Interviewer: The target is an ArsR family transcriptional regulator from an Omnitrophica bacterium, possibly just one domain of it.
Target sequence: MVDTLSLTKSKIRRALLRLFFANPSQKYYLRELERKLGYSAGNIRRELLRLKEDELFTTQKTANLLYYSLNSSHPLFEELKSIVSKTTQDDRSLKKALSSVLLKKHG
Starting binder, a 64-residue minibinder: QQELLERFKEILEEFKKLGSSGGNSIFAFLFELFEDLGEDQREDFVAIVQRMLEKYEKAAKKKQ

The two are predicted to dock like this:
Amino acid sequence: MVDTLSLTKSKIRRALLRLFFANPSQKYYLRELERKLGYSAGNIRRELLRLKEDELFTTQKTANLLYYSLNSSHPLFEELKSIVSKTTQDDRSLKKALSSVLLKKHG
Amino acid sequence: QQELLERFKEILEEFKKLGSSGGNSIFAFLFELFEDLGEDQREDFVAIVQRMLEKYEKAAKKKQ
């Protein structure tokens, strides 16, 4: 049995979340992300825009480059950080991380 | 299971009301997790997401 999420639907989103939450004070520009993650700049840009629209990421221009960083003021920042941190190893870790969060019962 | 899915959809609608036009990225991620869970875990997951909505809703009210 394969215990993976659909990798084709969310690979780039998960890669971005893993990178940014592993380095929460760091900022990156698009070409840097292309080099680090190995996806095309166009596909990365589309996902960055969605994350910015969700107010999870923010932008700033410095020295004629557009940088992206986490919005640490997002109301769900800590919850997302916890989920992502527990899944940084592989997709099987995602199931384990979710089980950890689910042990907090509010039924 | 249809009842849990409808409750989850209602939670998504509440997020849209709070002015997050792009809140779909967070819930797309969470929905993918929901689909991967066994039936035993889904009820607890929806409860967790409901708690997240309540926190987000409370934060939005403080800014208004």
The structures and binding outcomes we discuss all come from a structure prediction model, and none has been measured. The first trial makes four substitutions in the binder, G22→A/F29→N/D36→S/M52→Y. Do they reduce its predicted affinity for the target?

Designer: In the parent sequence, F29 on helix 2 packs against the target's I83, and M52 on helix 3 rests on the target's L76 and E79. G22, in a loop, and D36, at the end of helix 2, have no steady contact. Yes, predicted affinity seems to decrease. The model no longer settles on one placement, so no new contacts can be read. Polar N29 is probably a poor partner for greasy I83, but the four changes came together and none can be blamed alone. The parent sequence stays.

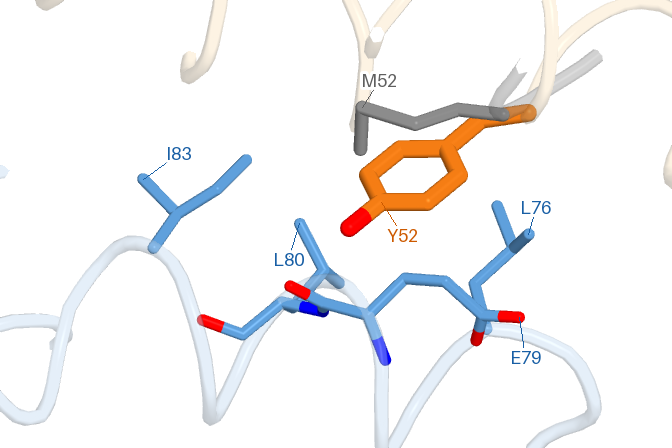
Close-up of M52→Y, with the old side chain in gray, the new one in orange and the target's L76, E79, L80 and I83 in blue. Here and below, any dashes link polar atoms that lie close in one sampled model; the description keeps to bonds found in a majority of the models.

Interviewer: The next trial has a single substitution, G22→Y. How does it change predicted affinity?

Designer: G22 sits in the loop before helix 2 and touches nothing steadily. The change probably lowers affinity, according to the model, and the binder loses its defined position on the target. Since this substitution is alone, the loss belongs to it. Lost contacts can't explain it, as there were none. My inference is that the loop needs glycine's small size or flexibility. G22 stays.

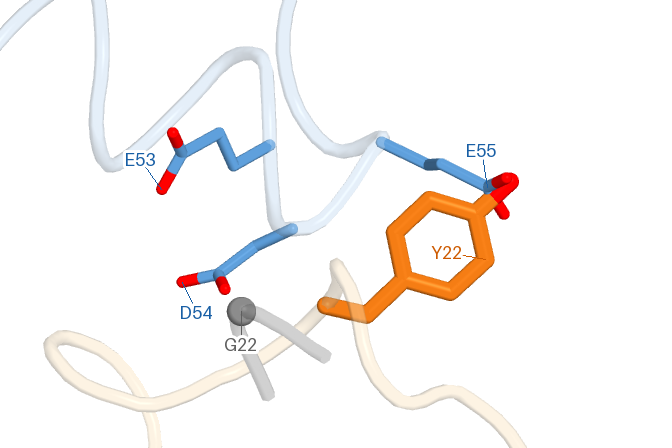
Close-up of G22→Y, with the variant laid onto the earlier design's pose, near the target's E53, D54 and E55.

Interviewer: Now F15→Y/G22→V/S25→K/Q41→S. Does this set reduce the predicted affinity?

Designer: F15 on helix 1 packs on the target's L76. S25, at the start of helix 2, packs on L51 and D54 and hydrogen-bonds to D54 through both backbone and side chain. Q41 on helix 3 only grazes S99, and G22 is still free of contacts. Yes, the set is predicted to reduce it, and the binding pose becomes uncertain. Lysine is much bulkier than serine, so K25 may crowd a close contact, though G22 changed again too. Nothing is carried forward.

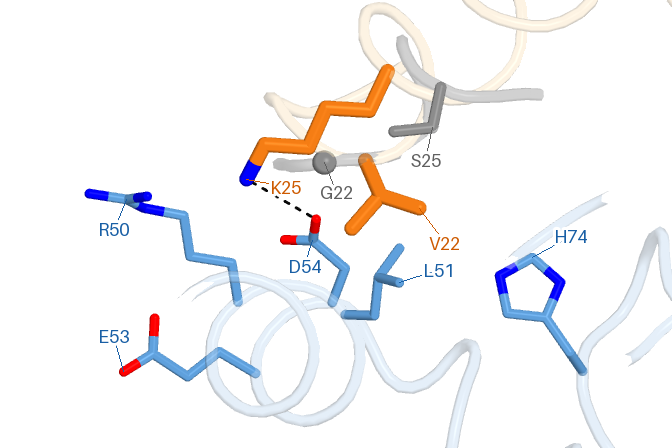
Close-up of S25→K and G22→V, with the target's R50, L51, E53, D54 and H74.

Interviewer: Does D36→Y/K55→A reduce the binder's predicted affinity for the target?

Designer: K55 on helix 3 packs on the target's E79 and forms a salt bridge with it, while D36 has no steady partner. Yes, predicted affinity seems to decrease, again without a trustworthy pose. Alanine has no charge to offer E79, which is a likely part of the problem, but Y36 arrived at the same time. The parent sequence is unchanged.

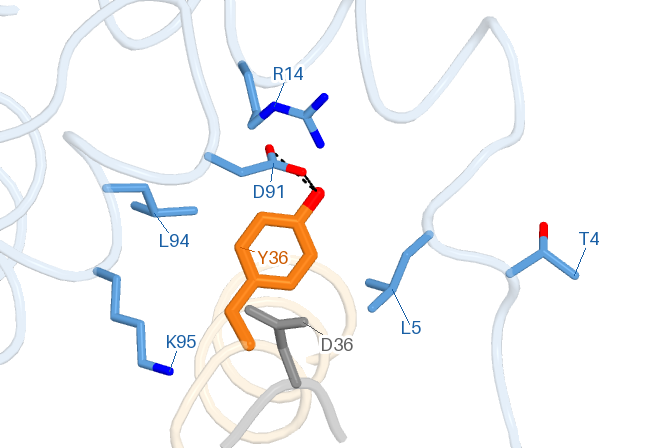
Close-up of D36→Y, with the target's T4, L5, R14, D91, L94 and K95.

Interviewer: How does G22→H/F29→D/I48→L change predicted affinity?

Designer: F29 lies against the target's I83, I48 on helix 3 packs on V101 and L102, and G22 makes no steady contact. The trio probably lowers affinity, and the model can't place the binder reliably. Putting a negative charge where F29 met a nonpolar residue is the plainest suspect, though the trial doesn't separate it from the other two. All three are dropped.

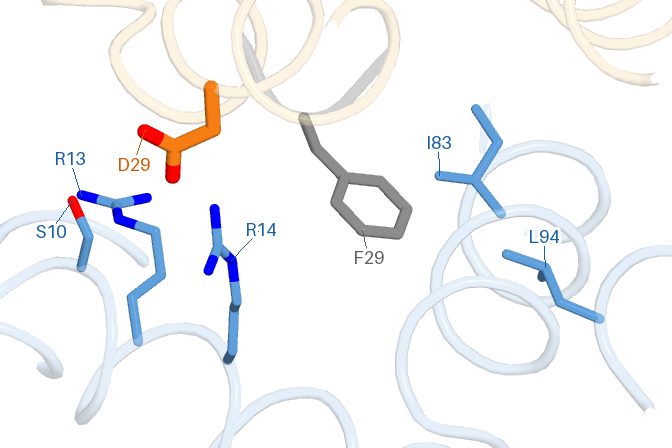
Close-up of F29→D, with the target's S10, R13, R14, I83 and L94.

Interviewer: Next is F15→M/A59→I. Does this pair reduce predicted affinity?

Designer: F15 packs on the target's L76, and A59, late in helix 3, packs on P75. No, the pair is predicted to raise it. M15 now only brushes L76, while I59 still packs on P75, where its larger nonpolar side chain probably covers more surface. Around D54, the backbones of N24 and I26 gain hydrogen bonds and I26 packs on it, while S25 loses its side-chain bond and its packing there. The pair's effects can't be split. Both substitutions join the parent sequence.

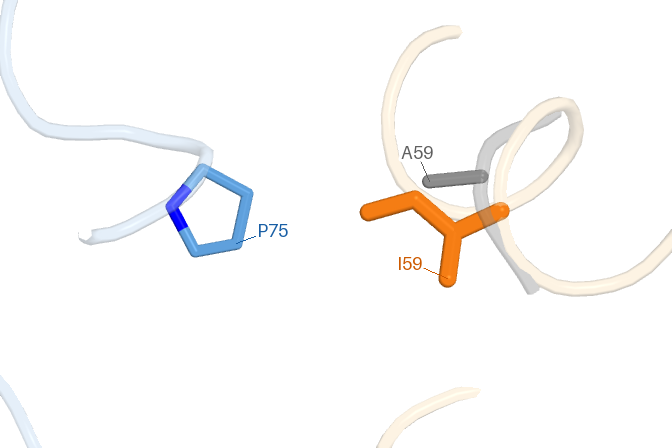
Close-up of A59→I, with the old binder laid onto the new pose, beside the target's P75.

Interviewer: On that new parent, does G23→L reduce the binder's predicted affinity?

Designer: G23, at the start of helix 2, gives the target's D54 a backbone hydrogen bond. No, predicted affinity seems to increase, and the credit is clear because nothing else changed. L23 keeps the same backbone bond, so the listed contacts don't explain the gain. Leucine is less flexible than glycine and may steady the start of the helix. L23 is carried forward.

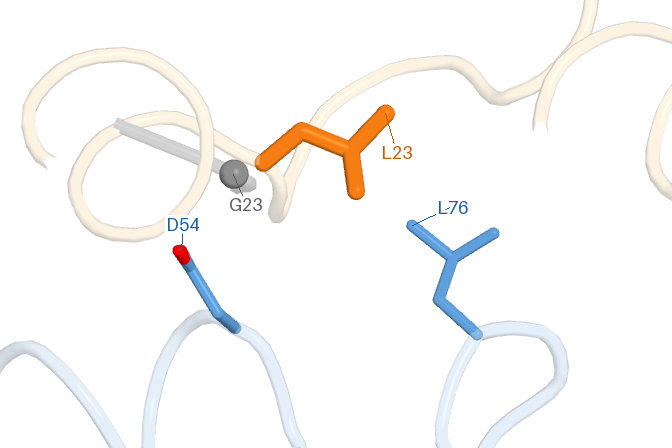
Close-up of G23→L, with the target's D54 and L76.

Interviewer: How does K16→R/S20→A/N24→K/D44→E change predicted affinity?

Designer: N24 bonds to the target's D54 through its backbone, and D44 on helix 3 barely reaches K86. K16 on helix 1 and S20 in the loop touch nothing steadily. The set probably raises affinity. E44 now packs on K86 and forms a salt bridge with it, plausibly because glutamate is longer than aspartate. K24 keeps the backbone bond, L23 now packs on D54, and Q41 gains a hydrogen bond to D90. The gain belongs to the group, and all four stay.

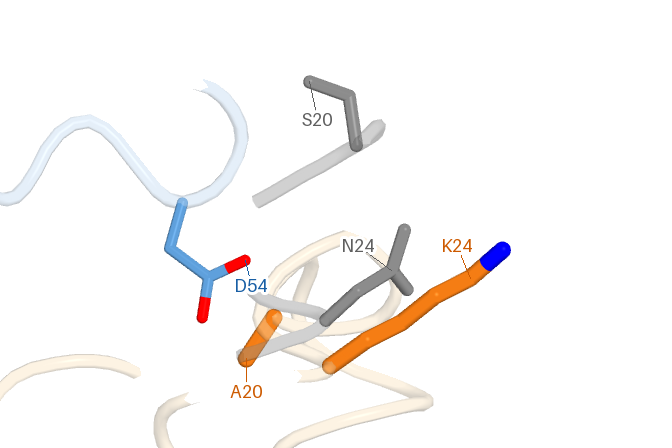
Close-up of N24→K and S20→A, with the target's D54.

Interviewer: Then I26→V/F29→L/L37→T/K55→E. Does that reduce predicted affinity?

Designer: By now F29 packs on the target's R14, L17, L80, I83 and V84. I26 bonds to D54 through its backbone and packs on D54, L56 and L80. K55 pairs with E79 and also hydrogen-bonds to the backbone of P75, while L37 has no steady contact. Yes, the model predicts a large reduction, and the pose dissolves. E55 would set one negative charge against another at E79, a likely contributor among four changes. None is kept.

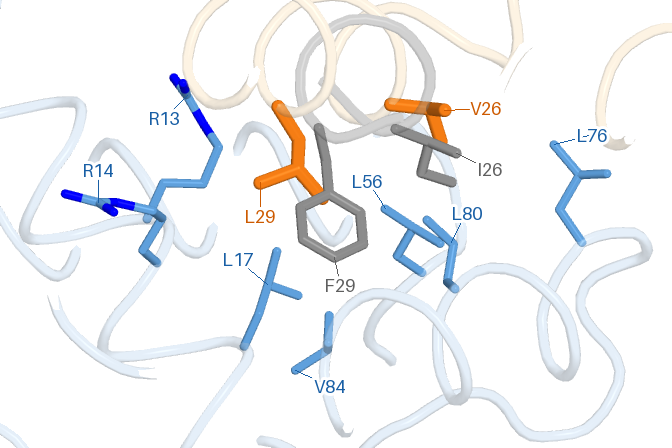
Close-up of F29→L and I26→V, with the target's R13, R14, L17, L56, L76, L80 and V84.

Interviewer: Does L23→V/F29→H reduce the binder's predicted affinity?

Designer: L23 packs on the target's D54, and F29 fills the same pocket of R14, L17, L80, I83 and V84. Yes, predicted affinity seems to decrease, and by a lot, with no dependable pose left. Histidine has a ring, but a smaller and more polar one than phenylalanine's, which probably suits this mostly nonpolar pocket less well. V23 may share the blame. The parent sequence stands.

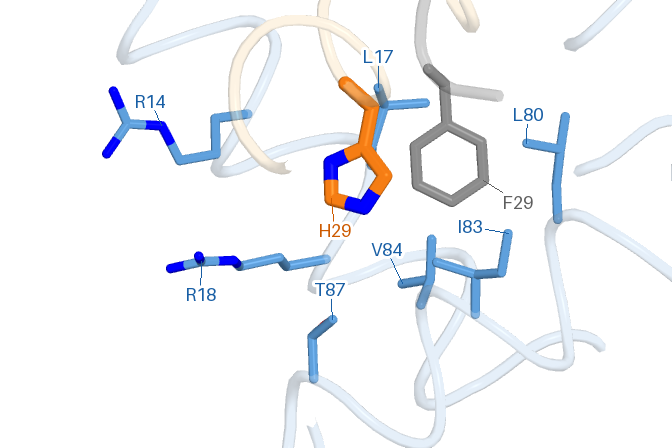
Close-up of F29→H, with the target's R14, L17, R18, L80, I83, V84 and T87.

Interviewer: How does D36→R/Q41→E/R51→H/M52→F change predicted affinity?

Designer: D36 now has a salt bridge with the target's R14, and Q41 a hydrogen bond to D90. M52 packs on L76, E79 and L80, and R51 on helix 3 barely meets E79. The set probably lowers affinity sharply, and the model finds no convincing placement. R36 and E41 would each face a target residue of like charge, which may explain much of it, but the four aren't separated. All are rejected.

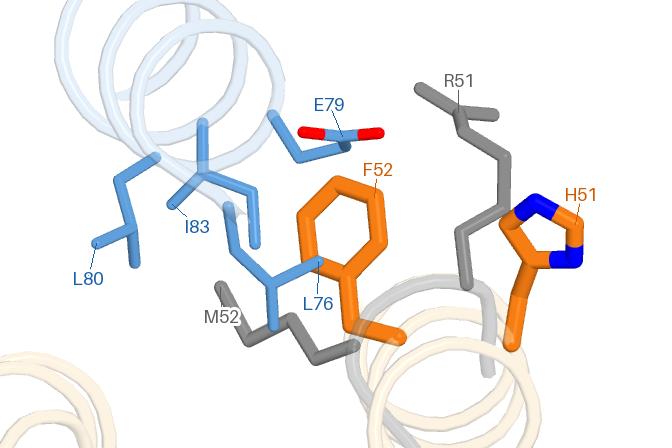
Close-up of M52→F and R51→H, with the target's L76, E79, L80 and I83.

Interviewer: Does L37→V/E44→M/R51→V reduce predicted affinity?

Designer: E44 packs on the target's K86 and forms a salt bridge with it, R51 grazes E79, and L37 makes no steady contact. Yes, it is predicted to reduce it greatly. This time a pose can be read. M44 turns to K95 and L98, V51 still only grazes E79, and V37 touches nothing steadily. S25's packing on L51, F29's on I83 and Q41's bond to D90 also disappear. Uncharged methionine can't replace the salt bridge to K86, a probable part of the loss. The parent sequence remains.

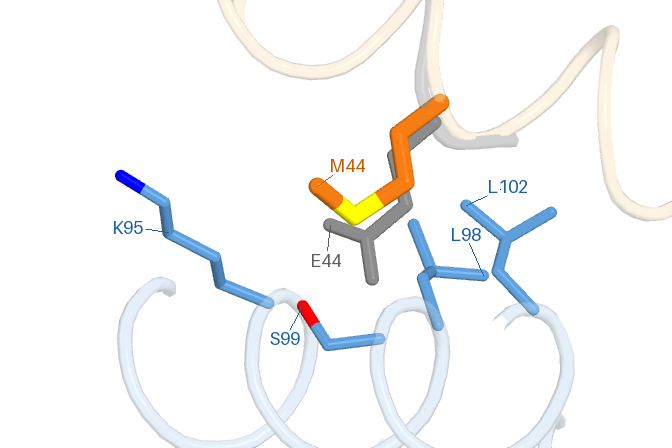
Close-up of E44→M, with the old binder laid onto the new pose, near the target's K95, L98, S99 and L102.

Interviewer: Does S25→A/L33→A/D36→I/F45→L reduce the binder's predicted affinity?

Designer: S25 packs on the target's R50 and L51 and bonds to D54 through its backbone. L33 on helix 2 packs on T87, D36 pairs with R14, and F45 on helix 3 packs on I83. No, predicted affinity seems to increase. A25 and L45 keep those contacts, and A33 falls back to a light touch on I83 and T87. I36 gives up the salt bridge and packs on T87, and L37 now packs on K86 and T87. E32 gains packing on S10, while Q41 loses its bond to D90. Extra nonpolar contact around T87 may outweigh the lost charge pair, though no single change earns the credit. All four are carried forward.

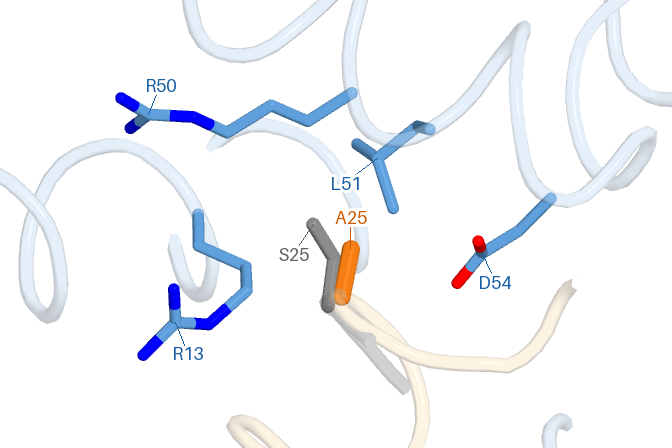
Close-up of S25→A, with the target's R13, R50, L51 and D54.

Interviewer: How does E32→D/E54→T/Y56→L change predicted affinity?

Designer: E32 on helix 2 hydrogen-bonds to the target's S10, packs on S10 and R14, and forms salt bridges with R13 and R14. Y56 on helix 3 packs on L76, and E54 touches nothing steadily. The trio probably raises affinity. D32 keeps S10 and the R13 salt bridge but lets go of R14, L56 still packs on L76, and T54 stays free. A28 and F29 gain packing on R13, while I26 loses the target's L56. These mixed shifts don't clearly explain the gain. All three join the parent sequence.

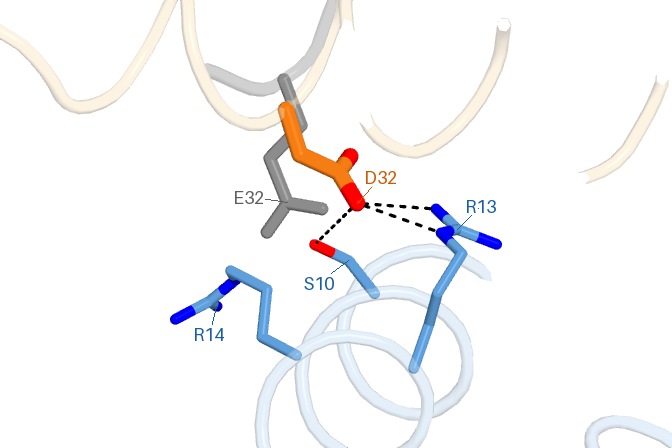
Close-up of E32→D, with the target's S10, R13 and R14.

Interviewer: And F29→R/L30→F/D32→K/K55→R, does that reduce predicted affinity?

Designer: F29 packs on the target's R13, R14, L17, L80, I83 and V84, and D32 holds S10 and R13. K55 holds E79 and the backbone of P75, and L30 on helix 2 lightly touches L80 and I83. Yes, the predicted reduction is large, and no stable pose emerges. R29 and K32 bring positive charge towards R13 and R14, which are positive themselves, so repulsion is a fair inference. The four can't be told apart. None is kept.

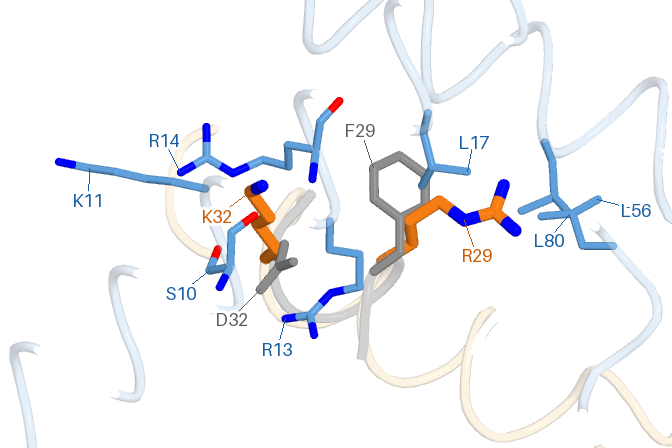
Close-up of F29→R and D32→K, with the variant laid onto the earlier design's pose, near the target's S10, K11, R13, R14, L17, L56 and L80.

Interviewer: Does I11→T/E35→Q reduce the binder's predicted affinity?

Designer: I11 on helix 1 and E35 on helix 2 have no steady contact with the target. No, predicted affinity seems steady. T11 and Q35 don't touch the target either, which fits the lack of change. With nothing gained, the parent sequence is left as it was.

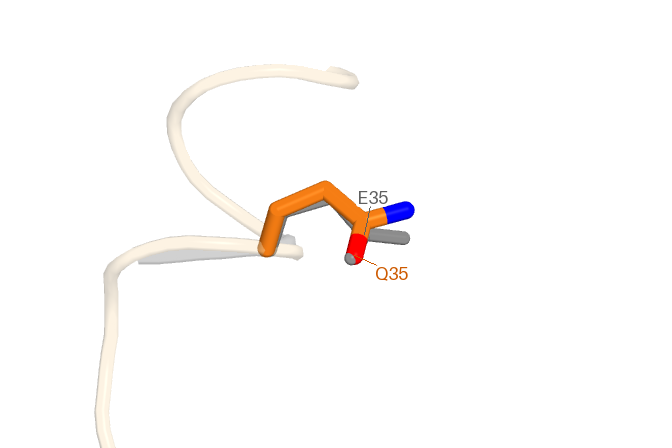
Close-up of E35→Q, where no target residue is close enough to be drawn.

Interviewer: So which design comes out best overall?

Designer: The parent sequence that came out of the E32→D/E54→T/Y56→L trial. It is predicted to bind far better than the starting design, with a confident modelled interface.
Final binder: QQELLERFKEILEEMRKLGASGLKAIFAFLFDAFEILGEDQREELVAIVQRMLTKLEKIAKKKQ

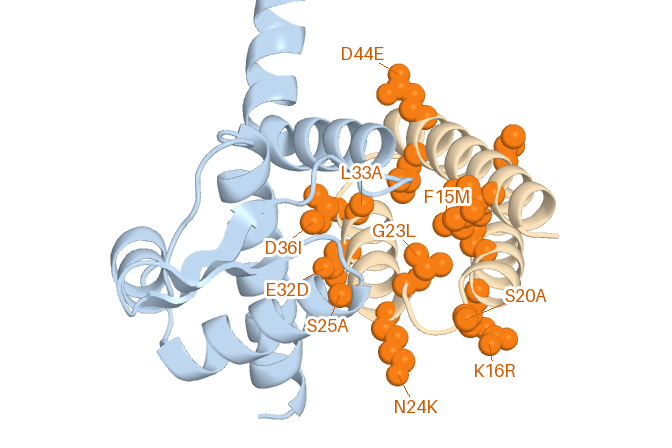
The whole final complex, with the target in pale blue, the binder in pale orange and the side chains that differ from the start as orange spheres.

Interviewer: What does this target want from a binder?

Designer: The predictions favor a large, nonpolar aromatic ring at 29, set among the target's R13, R14, L17, L80, I83 and V84. Asparagine, aspartate, leucine, histidine and arginine all appeared there in losing sets, though never alone. Beside it, position 32 favors an acid for S10 and R13, and lysine there is best avoided.

At the start of helix 2, the backbones of residues 23 to 26 hold D54. Leucine at 23 is the best-supported choice, since it was tested alone. A small residue suits 25, and G22 is best left as glycine: tyrosine failed there alone, and alanine, valine and histidine failed in company.

On helix 3, the predictions favor glutamate at 44 for K86 and lysine at 55 for E79 and P75. Even arginine at 55 sat in a losing set, so positive charge alone may not be enough. Methionine at 52, leucine at 56 and isoleucine at 59 cover the nonpolar patch around L76 and P75, and tyrosine or phenylalanine at 52 came only with losses.

Position 36 is subtler. Isoleucine came with a gain, while serine, tyrosine and arginine came with losses, always alongside other changes. Above all, avoid putting positive charge near R13 and R14, or negative charge near E79.